# Lecture Notes: Reading Mutations in a Two-Helix Minibinder

The target is aspartate ammonia-lyase from Pseudomonadota.

Target sequence: MASQKEKYHKGMSGEYAVASELHRRLISASVTYGNYKSADVIAFSDKSEKSVIIEVKTTSKNKWVVGSSKLPPPSQKPWVFVHMPEDLNACPRFFVFTQSELHDLLEPIENEYYRKFKEKHGEDYGSRAGVVNLNLKQALPFENKWKTLLSQLAG

Starting binder sequence: GAEEVRRLFKEYVKVFAAFEKALFRYWDSDPADEKKDQKRMQKALRKEQRLKRRLKRAVYEYQRAQAQ

Predicted complex (target, then binder):
Amino acid sequence: MASQKEKYHKGMSGEYAVASELHRRLISASVTYGNYKSADVIAFSDKSEKSVIIEVKTTSKNKWVVGSSKLPPPSQKPWVFVHMPEDLNACPRFFVFTQSELHDLLEPIENEYYRKFKEKHGEDYGSRAGVVNLNLKQALPFENKWKTLLSQLAG
Amino acid sequence: GAEEVRRLFKEYVKVFAAFEKALFRYWDSDPADEKKDQKRMQKALRKEQRLKRRLKRAVYEYQRAQAQ
């Protein structure tokens, strides 16, 4: 049972870290219950009365799982990937995307992988178990790019 | 609209806090109380899930109305 509580705290730490960044920017935020790697944060601006649902993914490693077999389609849905360091004295890092930005970044990489798989094996990757990942190096240009998310909450 | 989202948002904060309390009580339960604590936690979880779904739908519907 210790690992369940540990996983819970790790996931919530990422959600609360995102909520904290939003509150610093005068946006109310509520964390929601989800699994330890993924949950929604719901943001509401009292000033504009606009709201948004934010996908939050948290890892202490060098990559996040984005999807189980398919890349999420383009949309304006915001995502925040949180790197929560194992070193408790280090600060979390935030990488902010729209789902469209995430899709546009990863689609060519995924297409190249499937093309090479077909060349090597003579068959499509198909329904084999695979995950779509975002790695930390790919995320670096999006570090602290809060403006796009905040624009969805502006009047 | 925005009033509905604000109302559900405030209610969800309370429901989440109640669920979290029930979850930790279940995880820390004595063997004699485990089934009782599990049922209470599951009831709180169902309430949290229903309200989360209502809140998310309200947000989505408001966003759609603003886009038109």

Everything said here about structure and binding, outcomes included, comes from computation; none of it has been measured in an experiment.

## 1. F19E

F19 sits on the binder's helix 1, and the mutation replaces it with glutamate. The variant scores below the parent, which here is the starting design, so the parent is kept. In the parent, F19 rests against Y33, a residue in a loop of the target. With E19 the model no longer places the binder with confidence, so no replacement contact can be read. A likely reason is that a charged side chain is a poor substitute for an aromatic one beside a tyrosine.

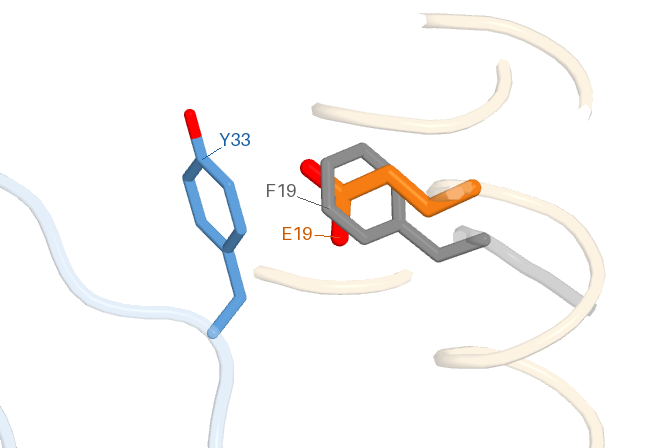
Close-up of F19E near target residue Y33, with the old side chain in gray, the new one in orange and the target in blue. These views use one predicted model apiece and draw its polar contacts as dashes; the discussion ignores those that don't recur across predictions.

## 2. Q66S

Q66 lies near the end of helix 2, and serine takes its place. This variant scores level with the parent, and the parent stays. Q66 makes only marginal contact with the target's K50, and the shorter S66 makes no lasting contact at all. Since little was there to lose, a neutral result is perhaps what one would expect. The position looks tolerant of this change, at least.

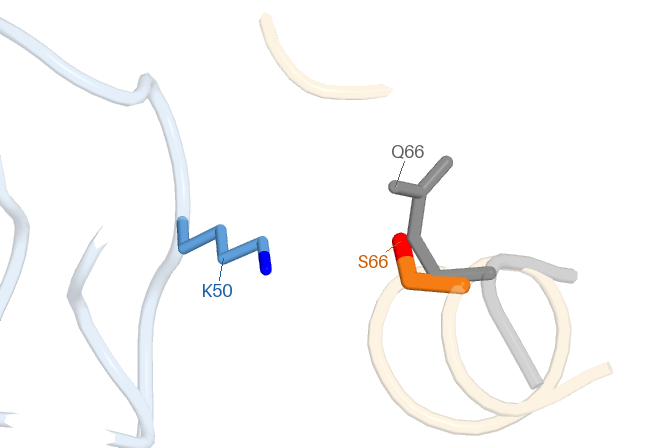
Close-up of Q66S near target residue K50.

## 3. E20I

On helix 1, E20 becomes isoleucine. The variant scores far below the parent and is not carried forward. E20 does two things in the parent: it hydrogen-bonds to the target's Y8, a helix residue, and it lies against the same tyrosine. Isoleucine is greasy and cannot form a hydrogen bond through its side chain, which probably accounts for at least part of the drop. The variant has no reliable predicted pose, so what I20 would touch is unknown. Because this mutation is made alone, the result belongs to position 20.

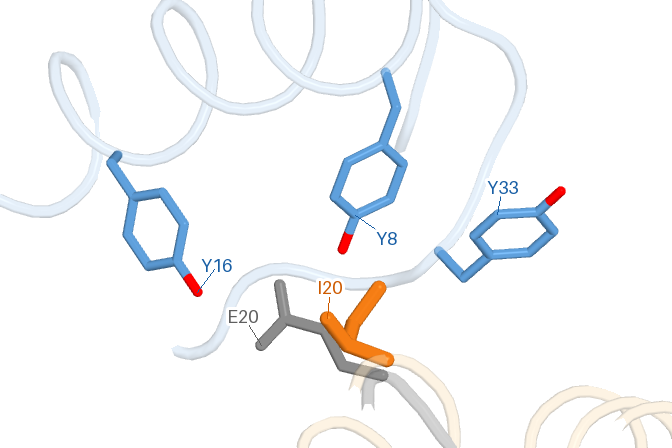
Close-up of E20I, laid onto the earlier design's pose, with target residues Y8, Y16 and Y33.

## 4. F16M and E20N

Two helix 1 residues change together: F16 to methionine and E20 to asparagine. The pair scores far below the parent, which remains in place. F16 is a broad contact in the parent, touching M12, V31, T32 and Y33 of the target, while E20 holds Y8 as before. Neither new side chain can be placed with confidence. Methionine is still hydrophobic but lacks the aromatic ring, and asparagine is polar but uncharged and shorter than glutamate. Either loss could matter, and the variant cannot say how much each contributes.

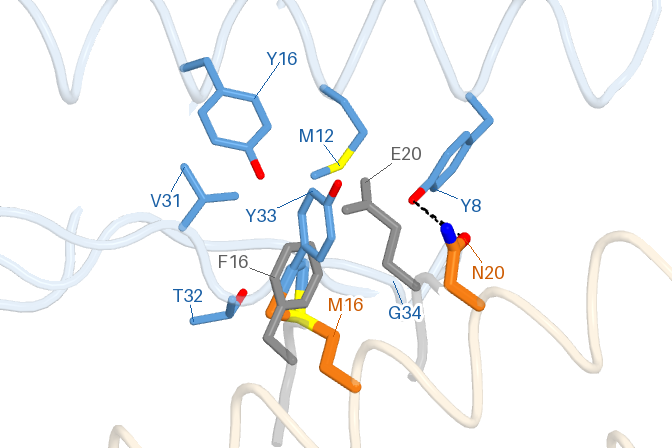
Close-up of F16M and E20N near target residues Y8, M12, V31, T32 and Y33.

## 5. F9W and E20M

F9, also on helix 1, becomes tryptophan, and E20 becomes methionine. Far below the parent is where this variant scores, so the parent does not change. F9 reaches S28, A29, S30, I42 and F44, all on the target's strands. Tryptophan is larger than phenylalanine and may not fit the same space, while M20 gives up the charged group that bonds to Y8. The predicted pose is too uncertain to show where either new residue goes. With both changed at once, the result is no clean test of tryptophan at position 9.

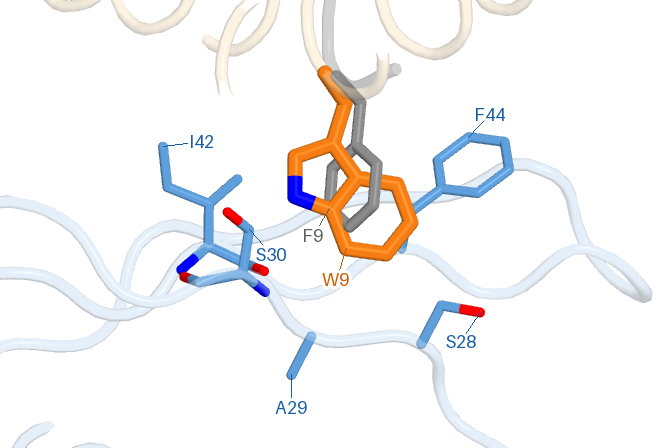
Close-up of F9W, laid onto the earlier design's pose, with target residues S28, A29, S30, I42 and F44.

## 6. F16L and D28T

F16 becomes leucine, and D28, farther along helix 1, becomes threonine. The variant scores far below the parent and is set aside. D28 forms a salt bridge with the target's K5 in the parent, and threonine has no charge with which to keep it. Leucine, for its part, is hydrophobic but smaller than phenylalanine and not aromatic. The model offers no dependable pose for either replacement. Both changes remove something plausible, and the score does not separate them.

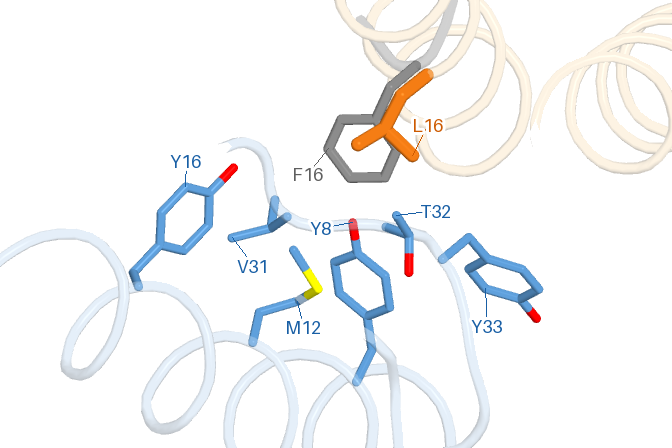
Close-up of F16L, laid onto the earlier design's pose, with target residues M12, V31, T32 and Y33.

## 7. F16H and F19N

Here two phenylalanines of helix 1 turn polar, F16 to histidine and F19 to asparagine. The score falls far below the parent's, and the parent carries on. Together the two original rings cover Y33, with F16 also meeting M12, V31 and T32. Swapping both for polar side chains probably weakens a hydrophobic patch, and the binder is no longer confidently placed. F19E already scored lower on its own, but this pair does not reveal the separate cost of F16H.

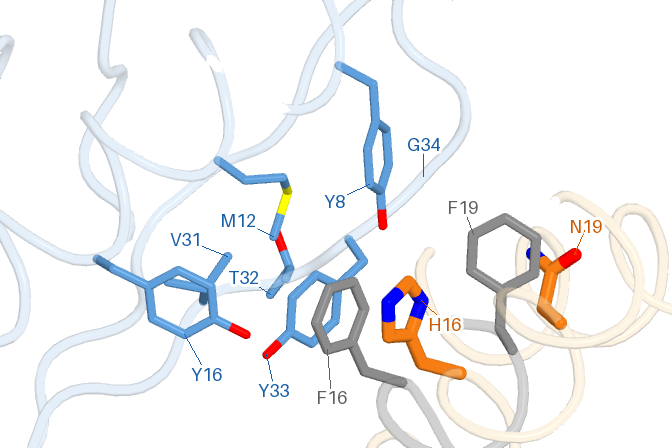
Close-up of F16H and F19N near target residues M12, V31, T32 and Y33.

## 8. V59T and Q66L

Both mutations are on helix 2: V59 becomes threonine and Q66 becomes leucine. The variant scores below the parent, which is retained. V59 touches S51, V52 and I53 on a target strand; T59 keeps S51 and I53 but loses V52. L66 now lies against K50, and the side chain of Y62 gains a hydrogen bond to the backbone of E49. So contacts are gained as well as lost, yet the prediction is poorer. Threonine is more polar than valine, which may suit this strand less well, though L66 could equally be at fault.

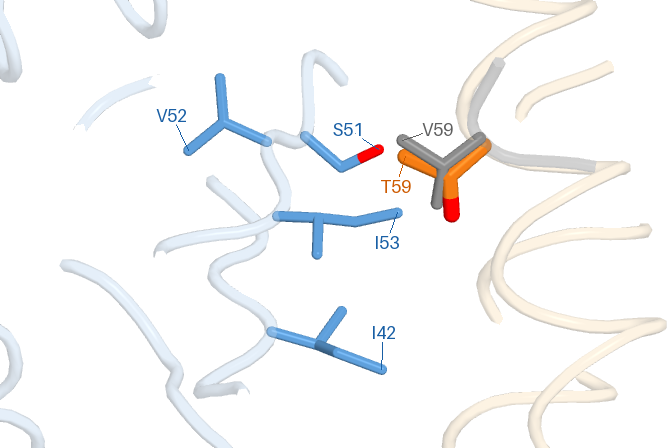
Close-up of V59T near target residues S51, V52 and I53.

## 9. V59I

V59 on helix 2 becomes isoleucine, with nothing else altered. This variant scores above the parent and becomes the new parent. I59 contacts S51 and I53, no longer V52, so its own list of contacts is shorter. Elsewhere R6 comes to lie against E49 and K56 against D40, while Y12 loses its hydrogen bond to the backbone of Y33. The extra hydrophobic bulk may help against the strand, but the contacts are mixed and do not settle the matter.

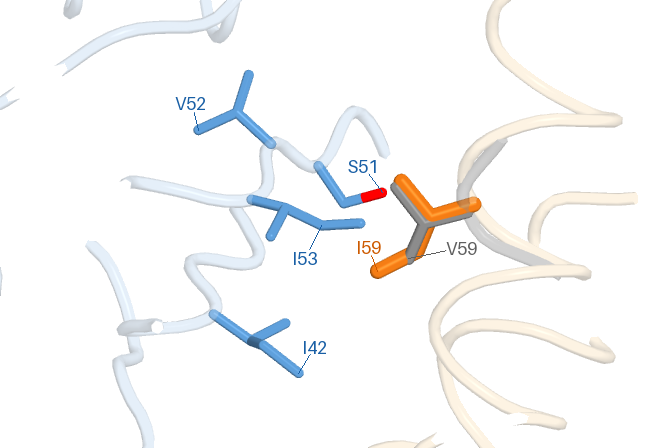
Close-up of V59I near target residues S51, V52 and I53.

## 10. F9L and Y60D

F9 on helix 1 becomes leucine, and Y60 on helix 2 becomes aspartate. The variant scores far below the parent, which now carries I59 and stays as it is. This time the pose can be read. L9 still meets I42 and F44 but no longer reaches S28, A29 or S30, as might be expected of a smaller side chain. Y60 had rested on I53, and D60 hardly makes contact there. Both positions lose ground, so the fall is shared between them.

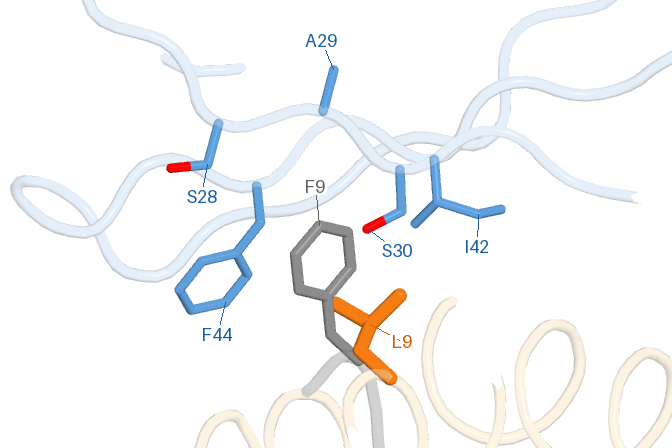
Close-up of F9L near target residues S28, A29, S30, I42 and F44.

## 11. Y12Q and W27R

Two aromatic residues of helix 1 are replaced: Y12 by glutamine and W27 by arginine. The result scores far below the parent, and neither mutation is kept. In the parent, Y12 lies on T32, while W27 covers Q4, K5 and Y8 and hydrogen-bonds to Q4. Arginine brings a positive charge to a place where the target already has K5, a probable source of repulsion. Glutamine also gives up an aromatic ring. No confident pose emerges, and the two effects remain entangled.

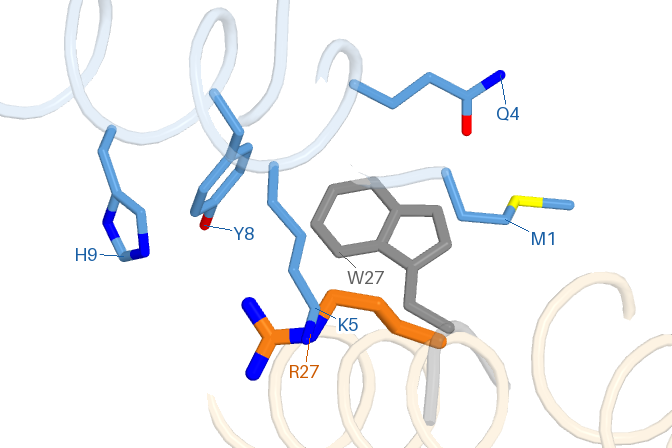
Close-up of W27R, laid onto the earlier design's pose, with target residues Q4, K5 and Y8.

## 12. V5T and E20A

V5, near the start of helix 1, becomes threonine, and E20 becomes alanine. The variant scores far below the parent, so the parent holds. V5 rests on F44 of the target, and E20 again supplies the hydrogen bond to Y8. Alanine cannot make that bond and is too small to cover much of the tyrosine, a likely contribution to the loss. Threonine is also more polar than valine beside a phenylalanine. Neither new side chain has a trustworthy position in the model.

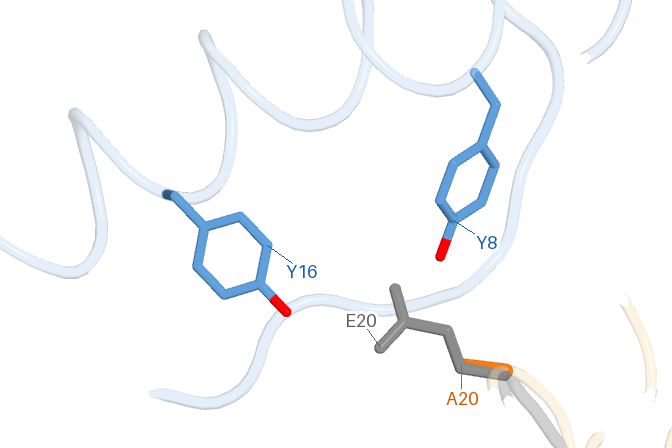
Close-up of E20A, laid onto the earlier design's pose, with target residues Y8 and Y16.

## 13. E48M and K52W

On helix 2, E48 becomes methionine and K52 becomes tryptophan. The pair scores below the parent and is not adopted. Position 48 grazes T32 and Y33 both before and after. K52 lies on T32 and its side chain hydrogen-bonds to the backbone of Y33; W52 loses that bond but spreads over S30, V31, T32, D40 and I42. Y12 gains hydrogen bonds to T32 and to the backbone of V31, while A2 loses E49 and F16 loses Y33. The large tryptophan may disturb its neighbors, and a longer contact list has not meant a better prediction.

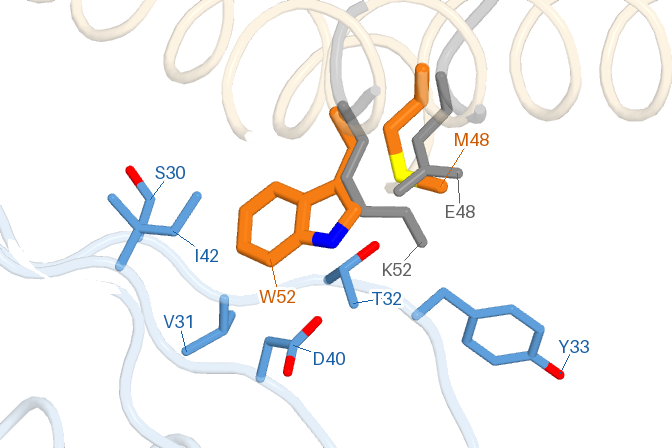
Close-up of K52W and E48M near target residues S30, V31, T32, Y33, D40 and I42.

## 14. F16Y and I59L

F16 becomes tyrosine, and I59, the residue adopted earlier, becomes leucine. The variant scores far below the parent, which keeps both of its residues. F16 meets M12, V31, T32 and Y33; I59 meets S51 and I53. Tyrosine preserves the ring but adds a polar hydroxyl, which may be unwelcome in a largely hydrophobic contact. Leucine is as hydrophobic as isoleucine but differently branched. The pose is not confident, and the pair leaves open which change does the harm.

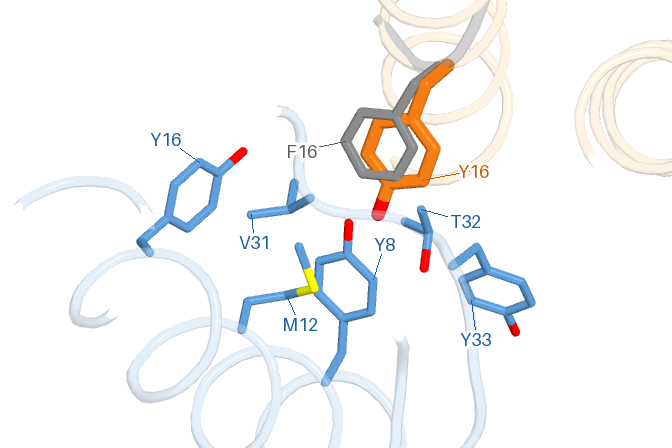
Close-up of F16Y, laid onto the earlier design's pose, with target residues M12, V31, T32 and Y33.

## 15. V5I and Q66E

V5 becomes isoleucine on helix 1, and Q66 becomes glutamate on helix 2. The variant scores above the parent and takes its place. I5 remains against F44, now with a slightly larger hydrophobic side chain. E66 comes marginally near K50, where Q66 had no steady contact in the parent. Opposite charges could favor that approach, and extra bulk could favor the other, but the two mutations share the credit.

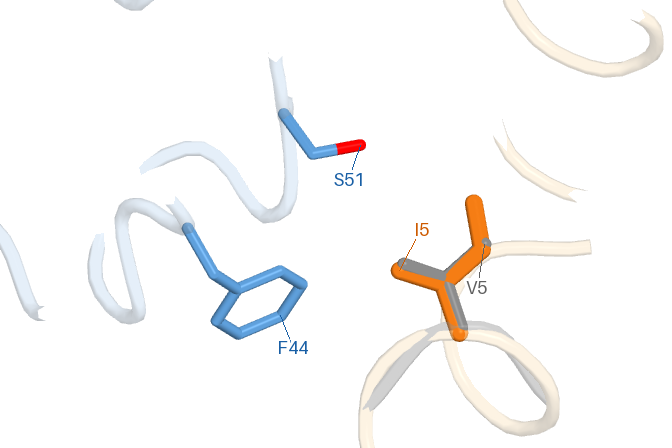
Close-up of V5I near target residues F44 and S51.

## 16. W27F and Y60R

W27 on helix 1 becomes phenylalanine, and Y60 on helix 2 becomes arginine. This variant scores above the parent and replaces it. F27 still covers Q4, K5 and Y8, though the hydrogen bond to Q4 is gone. R60 lies on I53, where Y60 had no steady contact in the parent, but it also sits near K77, a like charge that could cost something. Beyond the mutated sites, Y12 reaches S30, E20 bonds to Y16 and E34 touches M1. Keeping an aromatic ring at 27 seems sufficient here, though the gain cannot be assigned to either mutation.

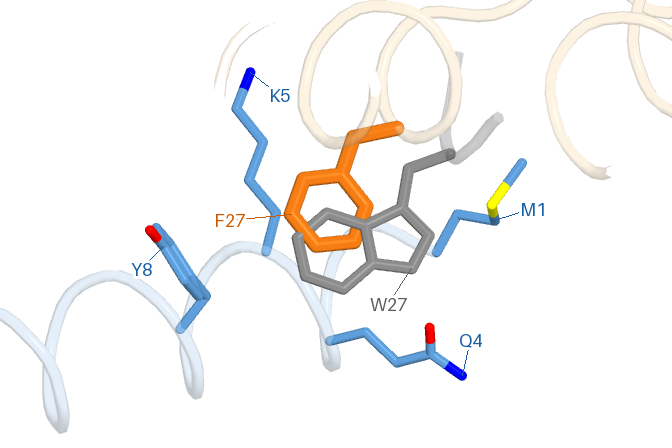
Close-up of W27F near target residues Q4, K5 and Y8.

## 17. F9I and L23F

Both mutations are on helix 1: F9 becomes isoleucine and L23 becomes phenylalanine. The variant scores below the parent, and the parent is kept. I9 holds I42 and F44 but loses S28, A29 and S30, while F23 adds K5 to its existing contact with Y8. Y12 gains a hydrogen bond to the backbone of Y33 but leaves S30, E20 loses its bond to Y16, and F27 trades Y8 for M1. The smaller side chain at 9 is a reasonable suspect, but L23F changes at the same time.

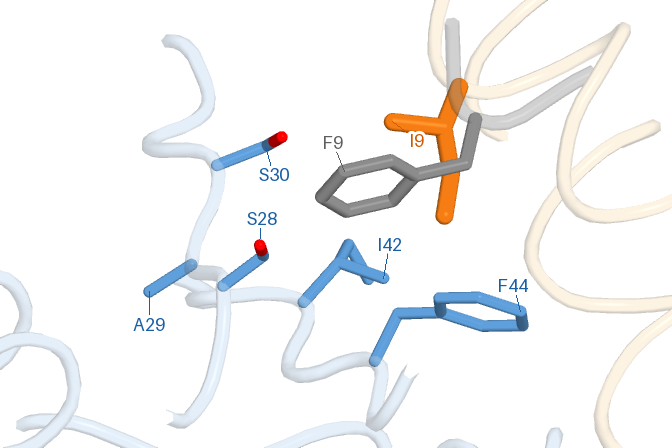
Close-up of F9I near target residues S28, A29, S30, I42 and F44.

## 18. L45F

L45 on helix 2 becomes phenylalanine, the only mutation in this variant. It scores far below the parent, so L45 stays. Both L45 and F45 rest on Y33, and the one recorded loss is K56's packing against D40. These contacts do not explain so large a drop. Phenylalanine's greater size might strain its surroundings, but that is only a guess.

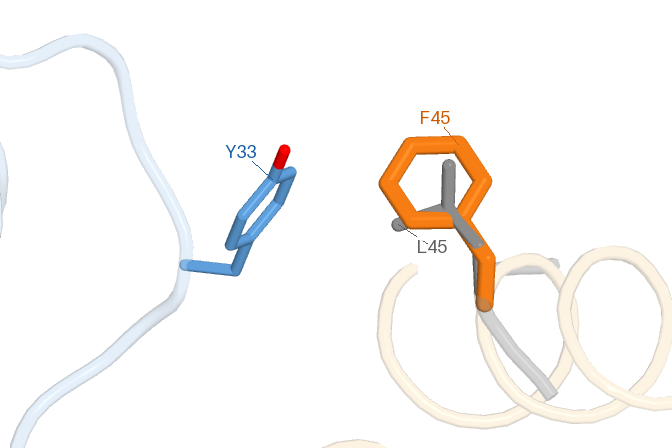
Close-up of L45F near target residue Y33.

## The final design and what this target wants

The best design is the parent left after the last variant. It carries V5I, W27F, V59I, Y60R and Q66E, and it scores far above the starting design.

Final binder sequence: GAEEIRRLFKEYVKVFAAFEKALFRYFDSDPADEKKDQKRMQKALRKEQRLKRRLKRAIREYQRAEAQ

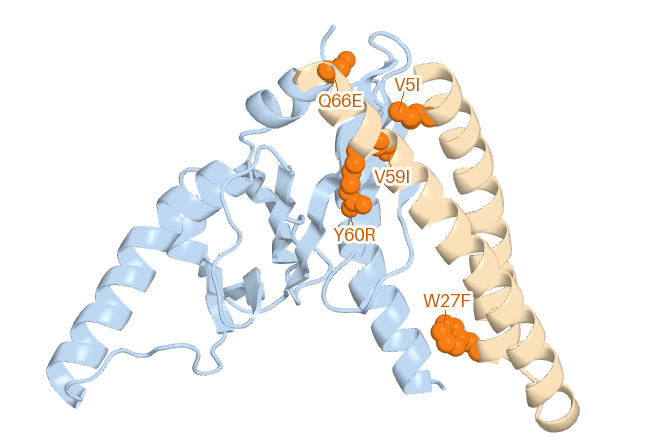
The whole final complex, with the target in pale blue, the binder in pale orange, and the side chains that differ from the start as orange spheres.

The predictions favor a helix 1 that presents a hydrophobic, largely aromatic face. F9 covers the target strands around S28 to S30, I42 and F44, and tryptophan, leucine and isoleucine all accompany lower scores there, though always beside a second mutation. F16 belongs against V31, T32 and Y33; four replacements score far lower, again never alone. F19 should stay uncharged and aromatic beside Y33, as F19E shows by itself. At position 27 an aromatic residue over Q4, K5 and Y8 is favored, with phenylalanine acceptable and arginine suspect.

Glutamate at position 20 is the clearest polar requirement. It bonds to Y8, and every replacement tried coincides with a far lower score, isoleucine even on its own. D28, paired with K5, is probably worth keeping too, although its only test is shared.

On helix 2, isoleucine at 59 is favored against S51 and I53, and this is the one gain that a single mutation isolates. Leucine should stay at 45. K52, which bonds to the backbone of Y33, is best left alone, since tryptophan there comes with a lower score. Isoleucine at 5, arginine at 60 and glutamate at 66 all arrive in winning pairs, so each is a sensible choice rather than a proven one; in the final model E66 forms a salt bridge with K50.

What to avoid, then, is polar or charged substitution in the aromatic face, loss of the glutamate at 20, and added bulk at 45. A longer list of contacts is not in itself a reason to expect better binding.